Client: The target is a cupin type-2 domain-containing protein from Verrucomicrobiota: MSFLNLEQLPFVGMSYEFAGEKQGAPFSAYIVTAKPGQGPPLHTHPYVEVAFTLEGCATITVGEETHEVNDGGIVVIPANTPHRFVNTGDATLRQIGIHASPRFIQTNLA

The starting design is a 77-residue minibinder: SLEERKARVALAQRLTYIVFKQARELKAAGNVEGARKLLEGFRGYVRREKKVDDPVLQVFYEELLAEIEAEEASLDQ

A model of the two together, with the target as the first chain:
Amino acid sequence: MSFLNLEQLPFVGMSYEFAGEKQGAPFSAYIVTAKPGQGPPLHTHPYVEVAFTLEGCATITVGEETHEVNDGGIVVIPANTPHRFVNTGDATLRQIGIHASPRFIQTNLA
Amino acid sequence: SLEERKARVALAQRLTYIVFKQARELKAAGNVEGARKLLEGFRGYVRREKKVDDPVLQVFYEELLAEIEAEEASLDQ
């Protein structure tokens, strides 16, 4: 059993990284704190991802579809589907991205 | 405006998906030069769009230019 605080997790780019394999959990998570205009490059995962927007707004692309999300938005991203988001608001975007894998696996299209 | 910002990001994200997919298909078919020209054209488009007076869009477009540059570099692999 582990008791953690966000500040104990690695912070990379715009996210704290919860790697489930290091904690005995069957999933991983990005805890996103993105500044206006920030977002990852277009990428895929070999597993499903579910992104929960907790605060702010984002323009999210999944495959060929683009959607606007804000507080409470939930996006299910199928395995091997190109996707990305961009914080298009003027305030910090807070999201949790749940990856259905104990390990982060990412293939950038760029 | 916020609506213009959202529309421009949505369009650029869709174009990135389409252009990168086409560039990879051209490379797979042996037409690396066609893929390169496609990406160069897209990069030029994004550079023009980055001239907008919106600092949020400027950050977004700058990151997109880096993505395009990486995709161009991958053509040589």

How does it sit on the target?

Consultant: All the structures and binding effects here are computed, not measured. The binder lays helices 1 and 3 across several target strands and loops. On helix 1, Arg5 forms a salt bridge with target Asp90, Val9 rests on the strands, and Gln13 hydrogen-bonds to target Thr61. Further along, Tyr17 lies among the loops, while Phe20 and Arg24 reach the target's C-terminal tail. On helix 3, Phe60 covers target Val86 and Glu67 pairs with target Arg84.

Client: Take that as the template, meaning the best design so far. What comes of arginine 24 to isoleucine, glutamate 67 to leucine and alanine 70 to isoleucine?

Consultant: Predicted binding is about unchanged, so the template stays. Binder Ile24 still touches target Leu109 but cannot hydrogen-bond to its backbone. Binder Leu67 keeps target Pro41 and gives up the Arg84 salt bridge, and binder Ile70 only grazes target Ala110. The lost polar contacts appear dispensable in this combination.

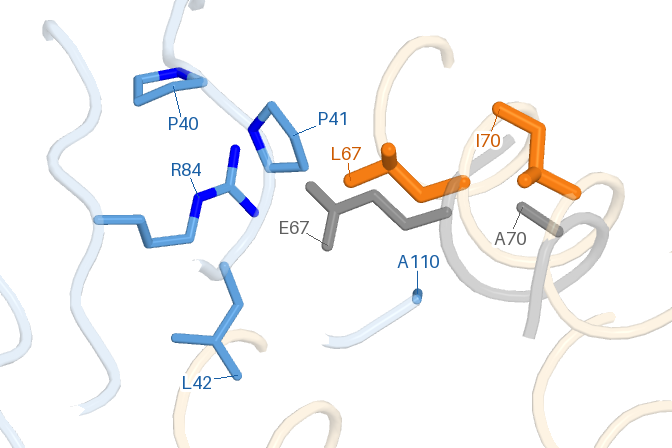
Glutamate 67 to leucine and alanine 70 to isoleucine, with old side chains gray, new ones orange, and target residues including Pro41, Arg84 and Ala110 blue. Dashes in these pictures mark polar contacts in a single prediction; some don't hold up in repeat predictions, and the text doesn't count them.

Client: What about glutamate 3 to lysine, leucine 11 to lysine and glutamate 63 to serine?

Consultant: Computed binding goes up, and this mutant becomes the template. Binder Ser63 loses the glutamate's hydrogen bond to the backbone of target Gly39, while binder Glu67 gains one to the backbone of target Leu42. Neither lysine makes a lasting contact. The new bond or the more positive overall charge may help, but no single substitution can take the credit.

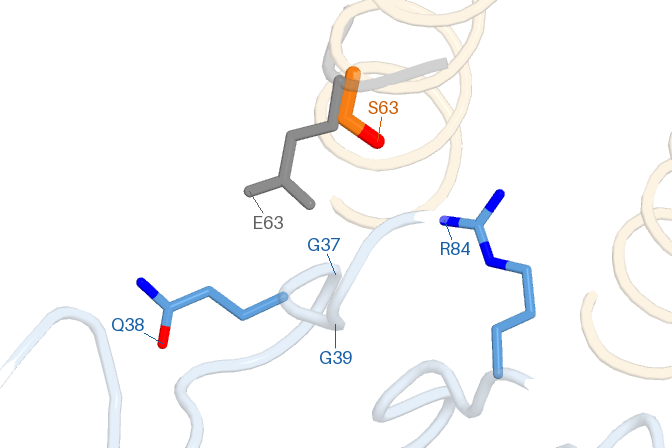
Glutamate 63 to serine, near target Gly39 and Arg84.

Client: And arginine 5 to glutamate, arginine 24 to valine and leucine 64 to phenylalanine?

Consultant: That mutant is far inferior by the score and has no reliable placement on the target. In the template, Arg5 hydrogen-bonds to the backbone of target Thr88 and Gly89 and pairs with Asp90, which a glutamate would probably repel. Valine also cannot make binder Arg24's hydrogen bond, and phenylalanine adds bulk near target Arg84.

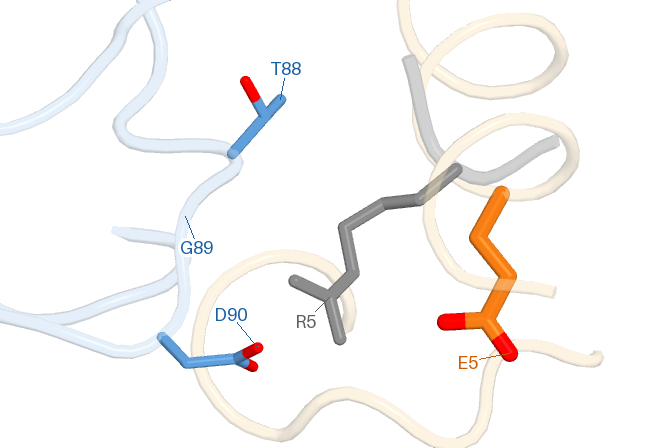
Arginine 5 to glutamate, laid onto the template's pose beside target Thr88, Gly89 and Asp90.

Client: How do arginine 5 to phenylalanine, arginine 24 to leucine and glutamate 67 to isoleucine fare?

Consultant: They are predicted to weaken binding greatly, leaving no trustworthy pose. These hydrophobic side chains cannot form the template's salt bridges to target Asp90 and Arg84. Similar substitutions at binder positions 24 and 67 are tolerated in the starting design, so suspicion falls mainly on position 5.

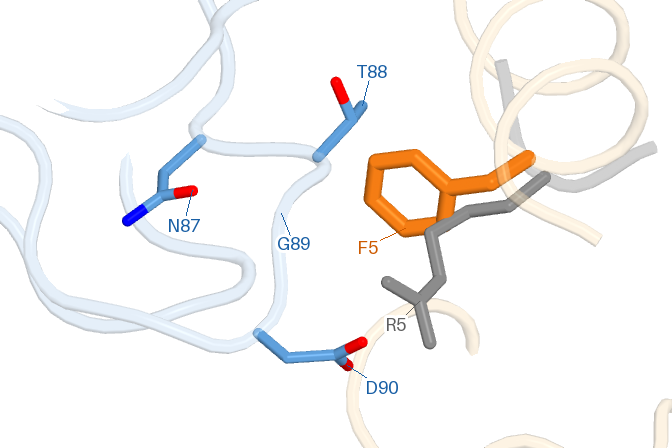
Arginine 5 to phenylalanine, overlaid on the template's pose by target Asn87 to Asp90.

Client: What happens with arginine 14 to tyrosine, tyrosine 17 to isoleucine and phenylalanine 60 to aspartate?

Consultant: Computed binding drops sharply, and the binder's position becomes uncertain. In the template, Arg14 leans on target Thr66, Tyr17 on target Gly63, Glu64 and Pro82, and Phe60 on target Val86. Setting a charged aspartate against that valine is plausibly costly, though the other substitutions may contribute.

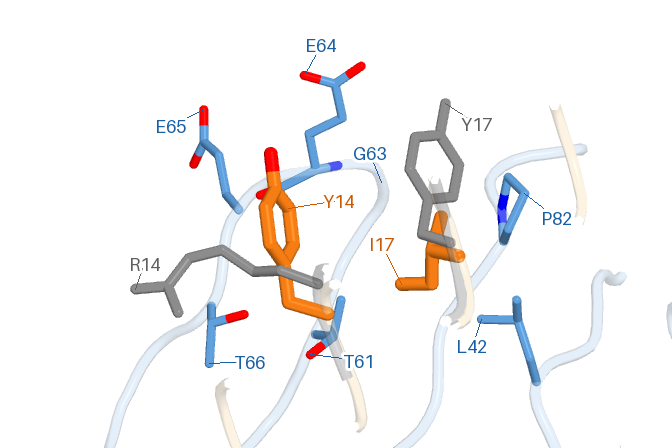
Tyrosine 17 to isoleucine and arginine 14 to tyrosine, placed on the template's pose near target Glu64, Thr66 and Pro82.

Client: And arginine 5 to leucine, arginine 14 to tyrosine and serine 63 back to glutamate?

Consultant: Predicted binding is greatly reduced, with no convincing complex. Glutamate at binder position 63 is compatible with the starting pose, so likelier causes are leucine's inability to pair with target Asp90, or the new ring beside target Thr66.

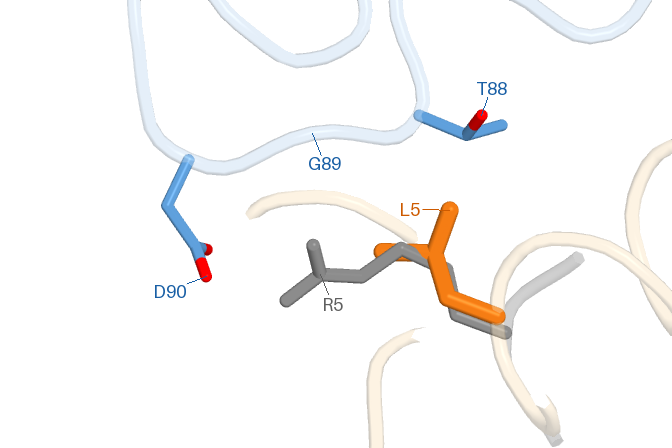
Arginine 5 to leucine, superimposed on the template's pose at target Thr88, Gly89 and Asp90.

Client: What does arginine 5 to lysine do, together with arginine 14 to serine?

Consultant: The pair is far inferior by the score, and no dependable pose emerges. Lysine keeps the charge but lacks arginine's broad guanidinium group, which can donate hydrogen bonds to several parts of the target loop at once. Charge alone may be insufficient, although shortening binder residue 14 could also cost its contact with target Thr66.

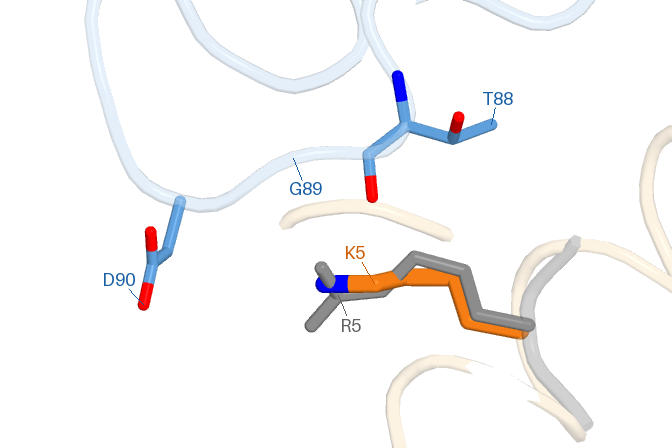
Arginine 5 to lysine, with target Thr88, Gly89 and Asp90.

Client: How about arginine 5 to histidine, lysine 6 to valine and glutamate 67 to tryptophan?

Consultant: Computed binding goes down steeply, and the binder cannot be placed with confidence. The original residues each meet an opposite charge on the target, at Asp90, Glu68 and Arg84 respectively. The mutant presumably loses that complementarity, and tryptophan may also crowd target Pro41.

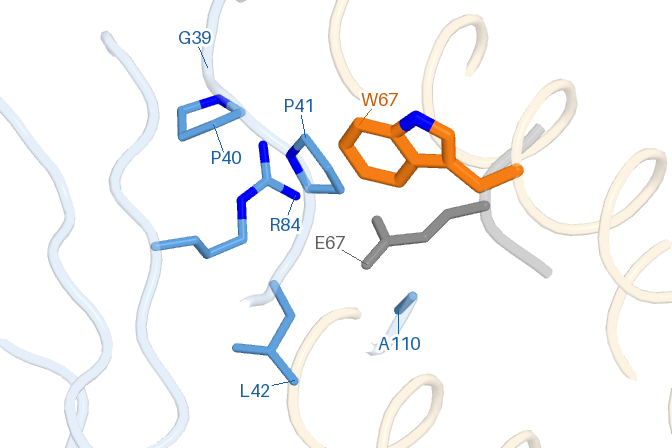
Glutamate 67 to tryptophan, by target Pro41, Leu42 and Arg84.

Client: What of phenylalanine 20 to methionine with leucine 64 to valine?

Consultant: Predicted binding is reduced. Binder Phe20 only brushes target Leu42 and Leu109, and methionine brushes target Ala110 instead. The shorter valine loses a faint contact with target Arg84. Such marginal contacts do not explain the decline.

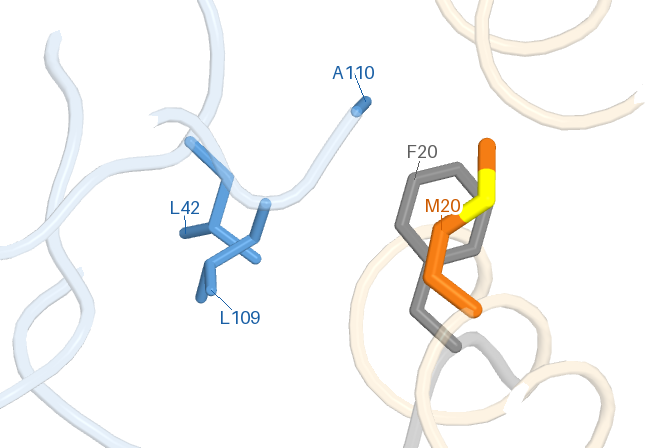
Phenylalanine 20 to methionine, near target Leu42, Leu109 and Ala110.

Client: And glutamine 22 to lysine with glutamate 71 to methionine?

Consultant: This mutant is predicted to strengthen binding greatly and becomes the template. Where binder Glu71 hardly reaches target Leu109 and Ala110, methionine packs against both, and binder Phe20 settles against that leucine too. A flexible, nonpolar side chain plausibly suits this hydrophobic tail better than a carboxylate. Binder Lys22 has no steady target contact, but its contribution cannot be separated out.

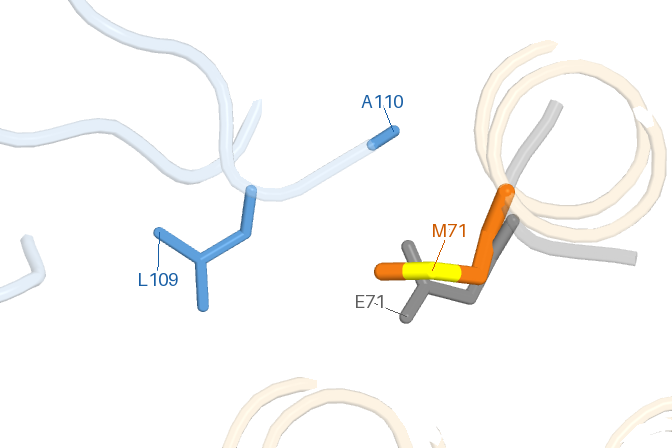
Glutamate 71 to methionine, beside target Leu109 and Ala110.

Client: On that template, what follows from arginine 5 to glutamate and arginine 24 to tyrosine?

Consultant: Computed binding falls a long way, with no credible pose. Both arginines donate hydrogen bonds to the target backbone, at opposite ends of the interface. Replacing them, while putting a negative charge near target Asp90, probably outweighs any help from the packing at the tail.

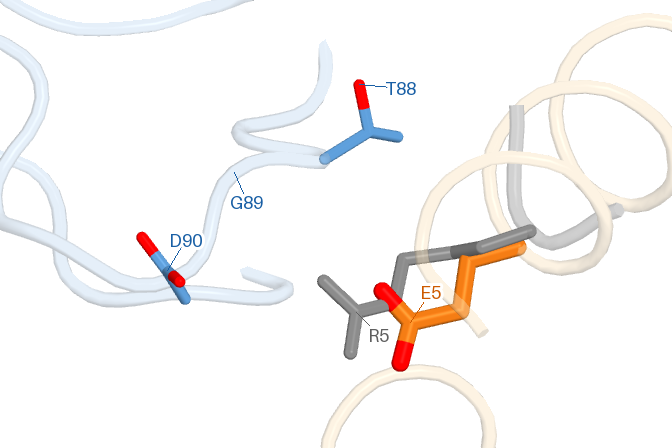
Arginine 5 to glutamate, alongside target Thr88, Gly89 and Asp90.

Client: What about tyrosine 17 to methionine and valine 56 to phenylalanine?

Consultant: By the score it is far inferior, and its docking is unresolved. Binder Tyr17 spreads its ring over target Leu42, Gly63, Glu64 and Pro82, while binder Val56 meets target Pro36. Methionine may cover the first patch poorly, or phenylalanine may be too large for the second.

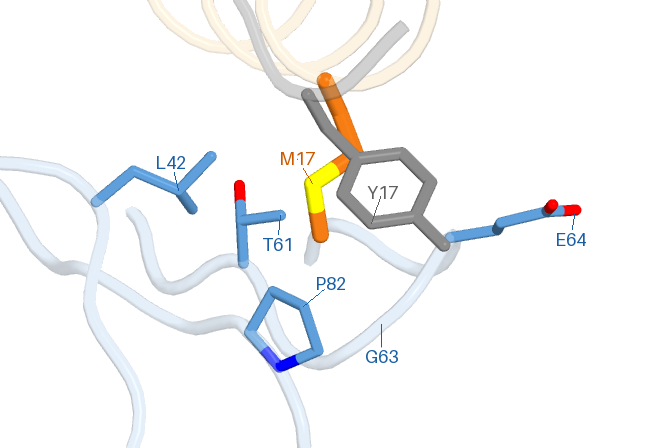
Tyrosine 17 to methionine, among target Leu42, Gly63, Glu64 and Pro82.

Client: And arginine 5 to histidine with arginine 14 to lysine?

Consultant: Predicted binding is much reduced. Binder His5 retains the packing and backbone hydrogen bond at target Thr88, but loses the bond to Gly89 and the salt bridge to Asp90. Binder Lys14 rests on target Thr66, whereas the arginine only skims target Glu64. This suggests that holding just part of the loop from position 5 is insufficient.

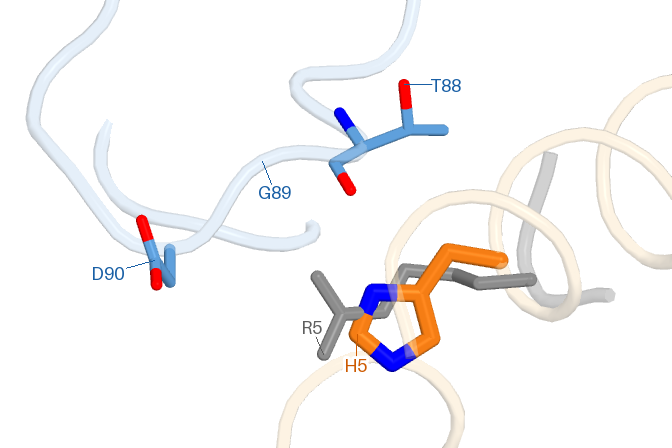
Arginine 5 to histidine, facing target Thr88, Gly89 and Asp90.

Client: How do lysine 6 to arginine and leucine 64 to isoleucine compare?

Consultant: They are predicted to weaken binding. Binder Arg6 adds a salt bridge to target Glu68, but neighboring Arg5 loses its hydrogen bond to target Gly89. Binder position 64 remains at the fringe of target Arg84. The new ion pair may come at the expense of a more useful contact.

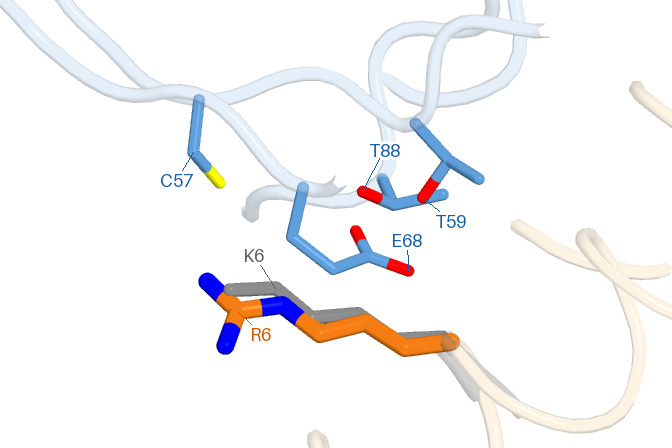
Lysine 6 to arginine, near target Glu68 and Thr88.

Client: What comes of tyrosine 17 to leucine and valine 59 to phenylalanine?

Consultant: Computed binding holds about level, and the template stays. Leucine keeps the tyrosine's contacts with target Leu42, Glu64 and Pro82, so a ring seems not to be essential there. Binder Phe59 extends from target Gly37 to Gln38, while binder Met71 slips off target Leu109. Gains and losses may cancel.

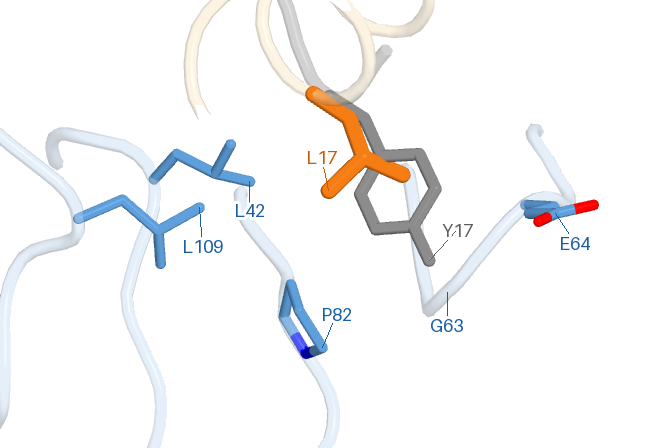
Tyrosine 17 to leucine, with target Leu42, Glu64 and Pro82.

Client: And alanine 10 to isoleucine with phenylalanine 20 to leucine?

Consultant: Predicted binding is essentially unchanged, so neither is kept. Binder Ile10 reaches target Glu68 as well as Thr66, and binder residue 20 shifts from target Leu109 to Leu42. Binder Met71 also loses target Leu109, perhaps offsetting the added contact on the strands.

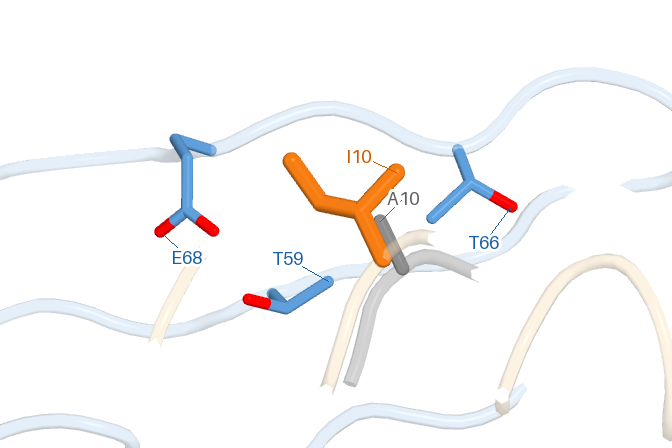
Alanine 10 to isoleucine, by target Thr59, Thr66 and Glu68.

Client: What happens with glutamine 13 to lysine and phenylalanine 60 to leucine?

Consultant: Computed binding goes down heavily, and no arrangement is reliable. Binder Gln13 hydrogen-bonds to target Thr61 and the backbone of Thr59 while lying against target Arg84. Lysine cannot accept hydrogen bonds as an amide can, and may be repelled by that arginine. Leucine may also cover target Val86 less well.

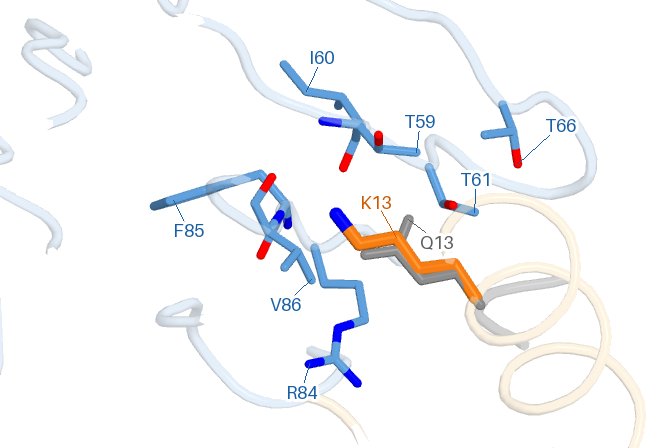
Glutamine 13 to lysine, laid onto the template's pose near target Thr59, Thr61 and Arg84.

Client: How about valine 9 to tyrosine and arginine 24 to lysine?

Consultant: The mutant is far inferior by the score. Tyrosine touches target Thr59, Val86 and Thr88, as valine does, and lysine keeps the backbone bond to target Leu109. However, binder Arg5 and Gln13 lose their backbone bonds to target Gly89 and Thr59, and binder Met71 leaves target Leu109. The larger ring may wedge helix 1 away from the strands.

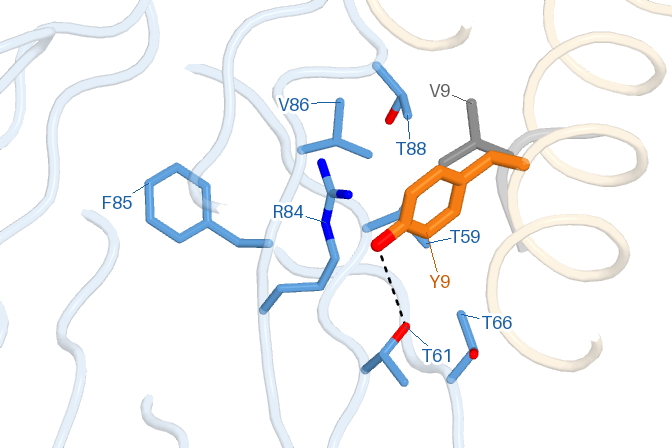
Valine 9 to tyrosine, against target Thr59, Val86 and Thr88.

Client: Which design is best overall?

Consultant: It is the current template: SLKERKARVAKAQRLTYIVFKKARELKAAGNVEGARKLLEGFRGYVRREKKVDDPVLQVFYESLLAEIEAMEASLDQ

It carries glutamate 3 to lysine, leucine 11 to lysine, glutamine 22 to lysine, glutamate 63 to serine and glutamate 71 to methionine. Predicted binding is greatly improved over the start, and the interface is modelled with confidence.

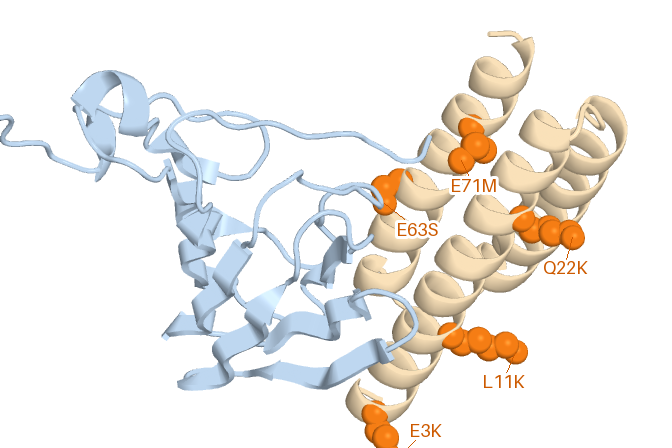
The final complex, with the target pale blue, the binder pale orange and side chains that differ from the start as orange spheres.

Client: So what does this target want from a binder?

Consultant: The predictions favor arginine at binder position 5, engaging target Asp90 and the adjacent backbone. Every mutant replacing it has much weaker computed binding, though each carries other substitutions too. They also favor a compact valine at binder position 9 against the strands, and glutamine at 13 to hydrogen-bond with target Thr59 and Thr61.

On helix 3, the favored design has phenylalanine at 60 over target Val86, glutamate at 67 by target Arg84, and nonpolar methionine at 71 on target Leu109 and Ala110. That methionine accompanies the largest predicted gain. There is some latitude, since leucine at binder position 17, 20 or 67 is tolerated in particular combinations.

The predictions argue against bulk at binder position 9, positive charge at 13 and negative charge at 5 or 60, all inferred from combined substitutions. Extra contacts bring no predicted benefit in mutants that also loosen the hold on the target's Asp90 loop or hydrophobic tail.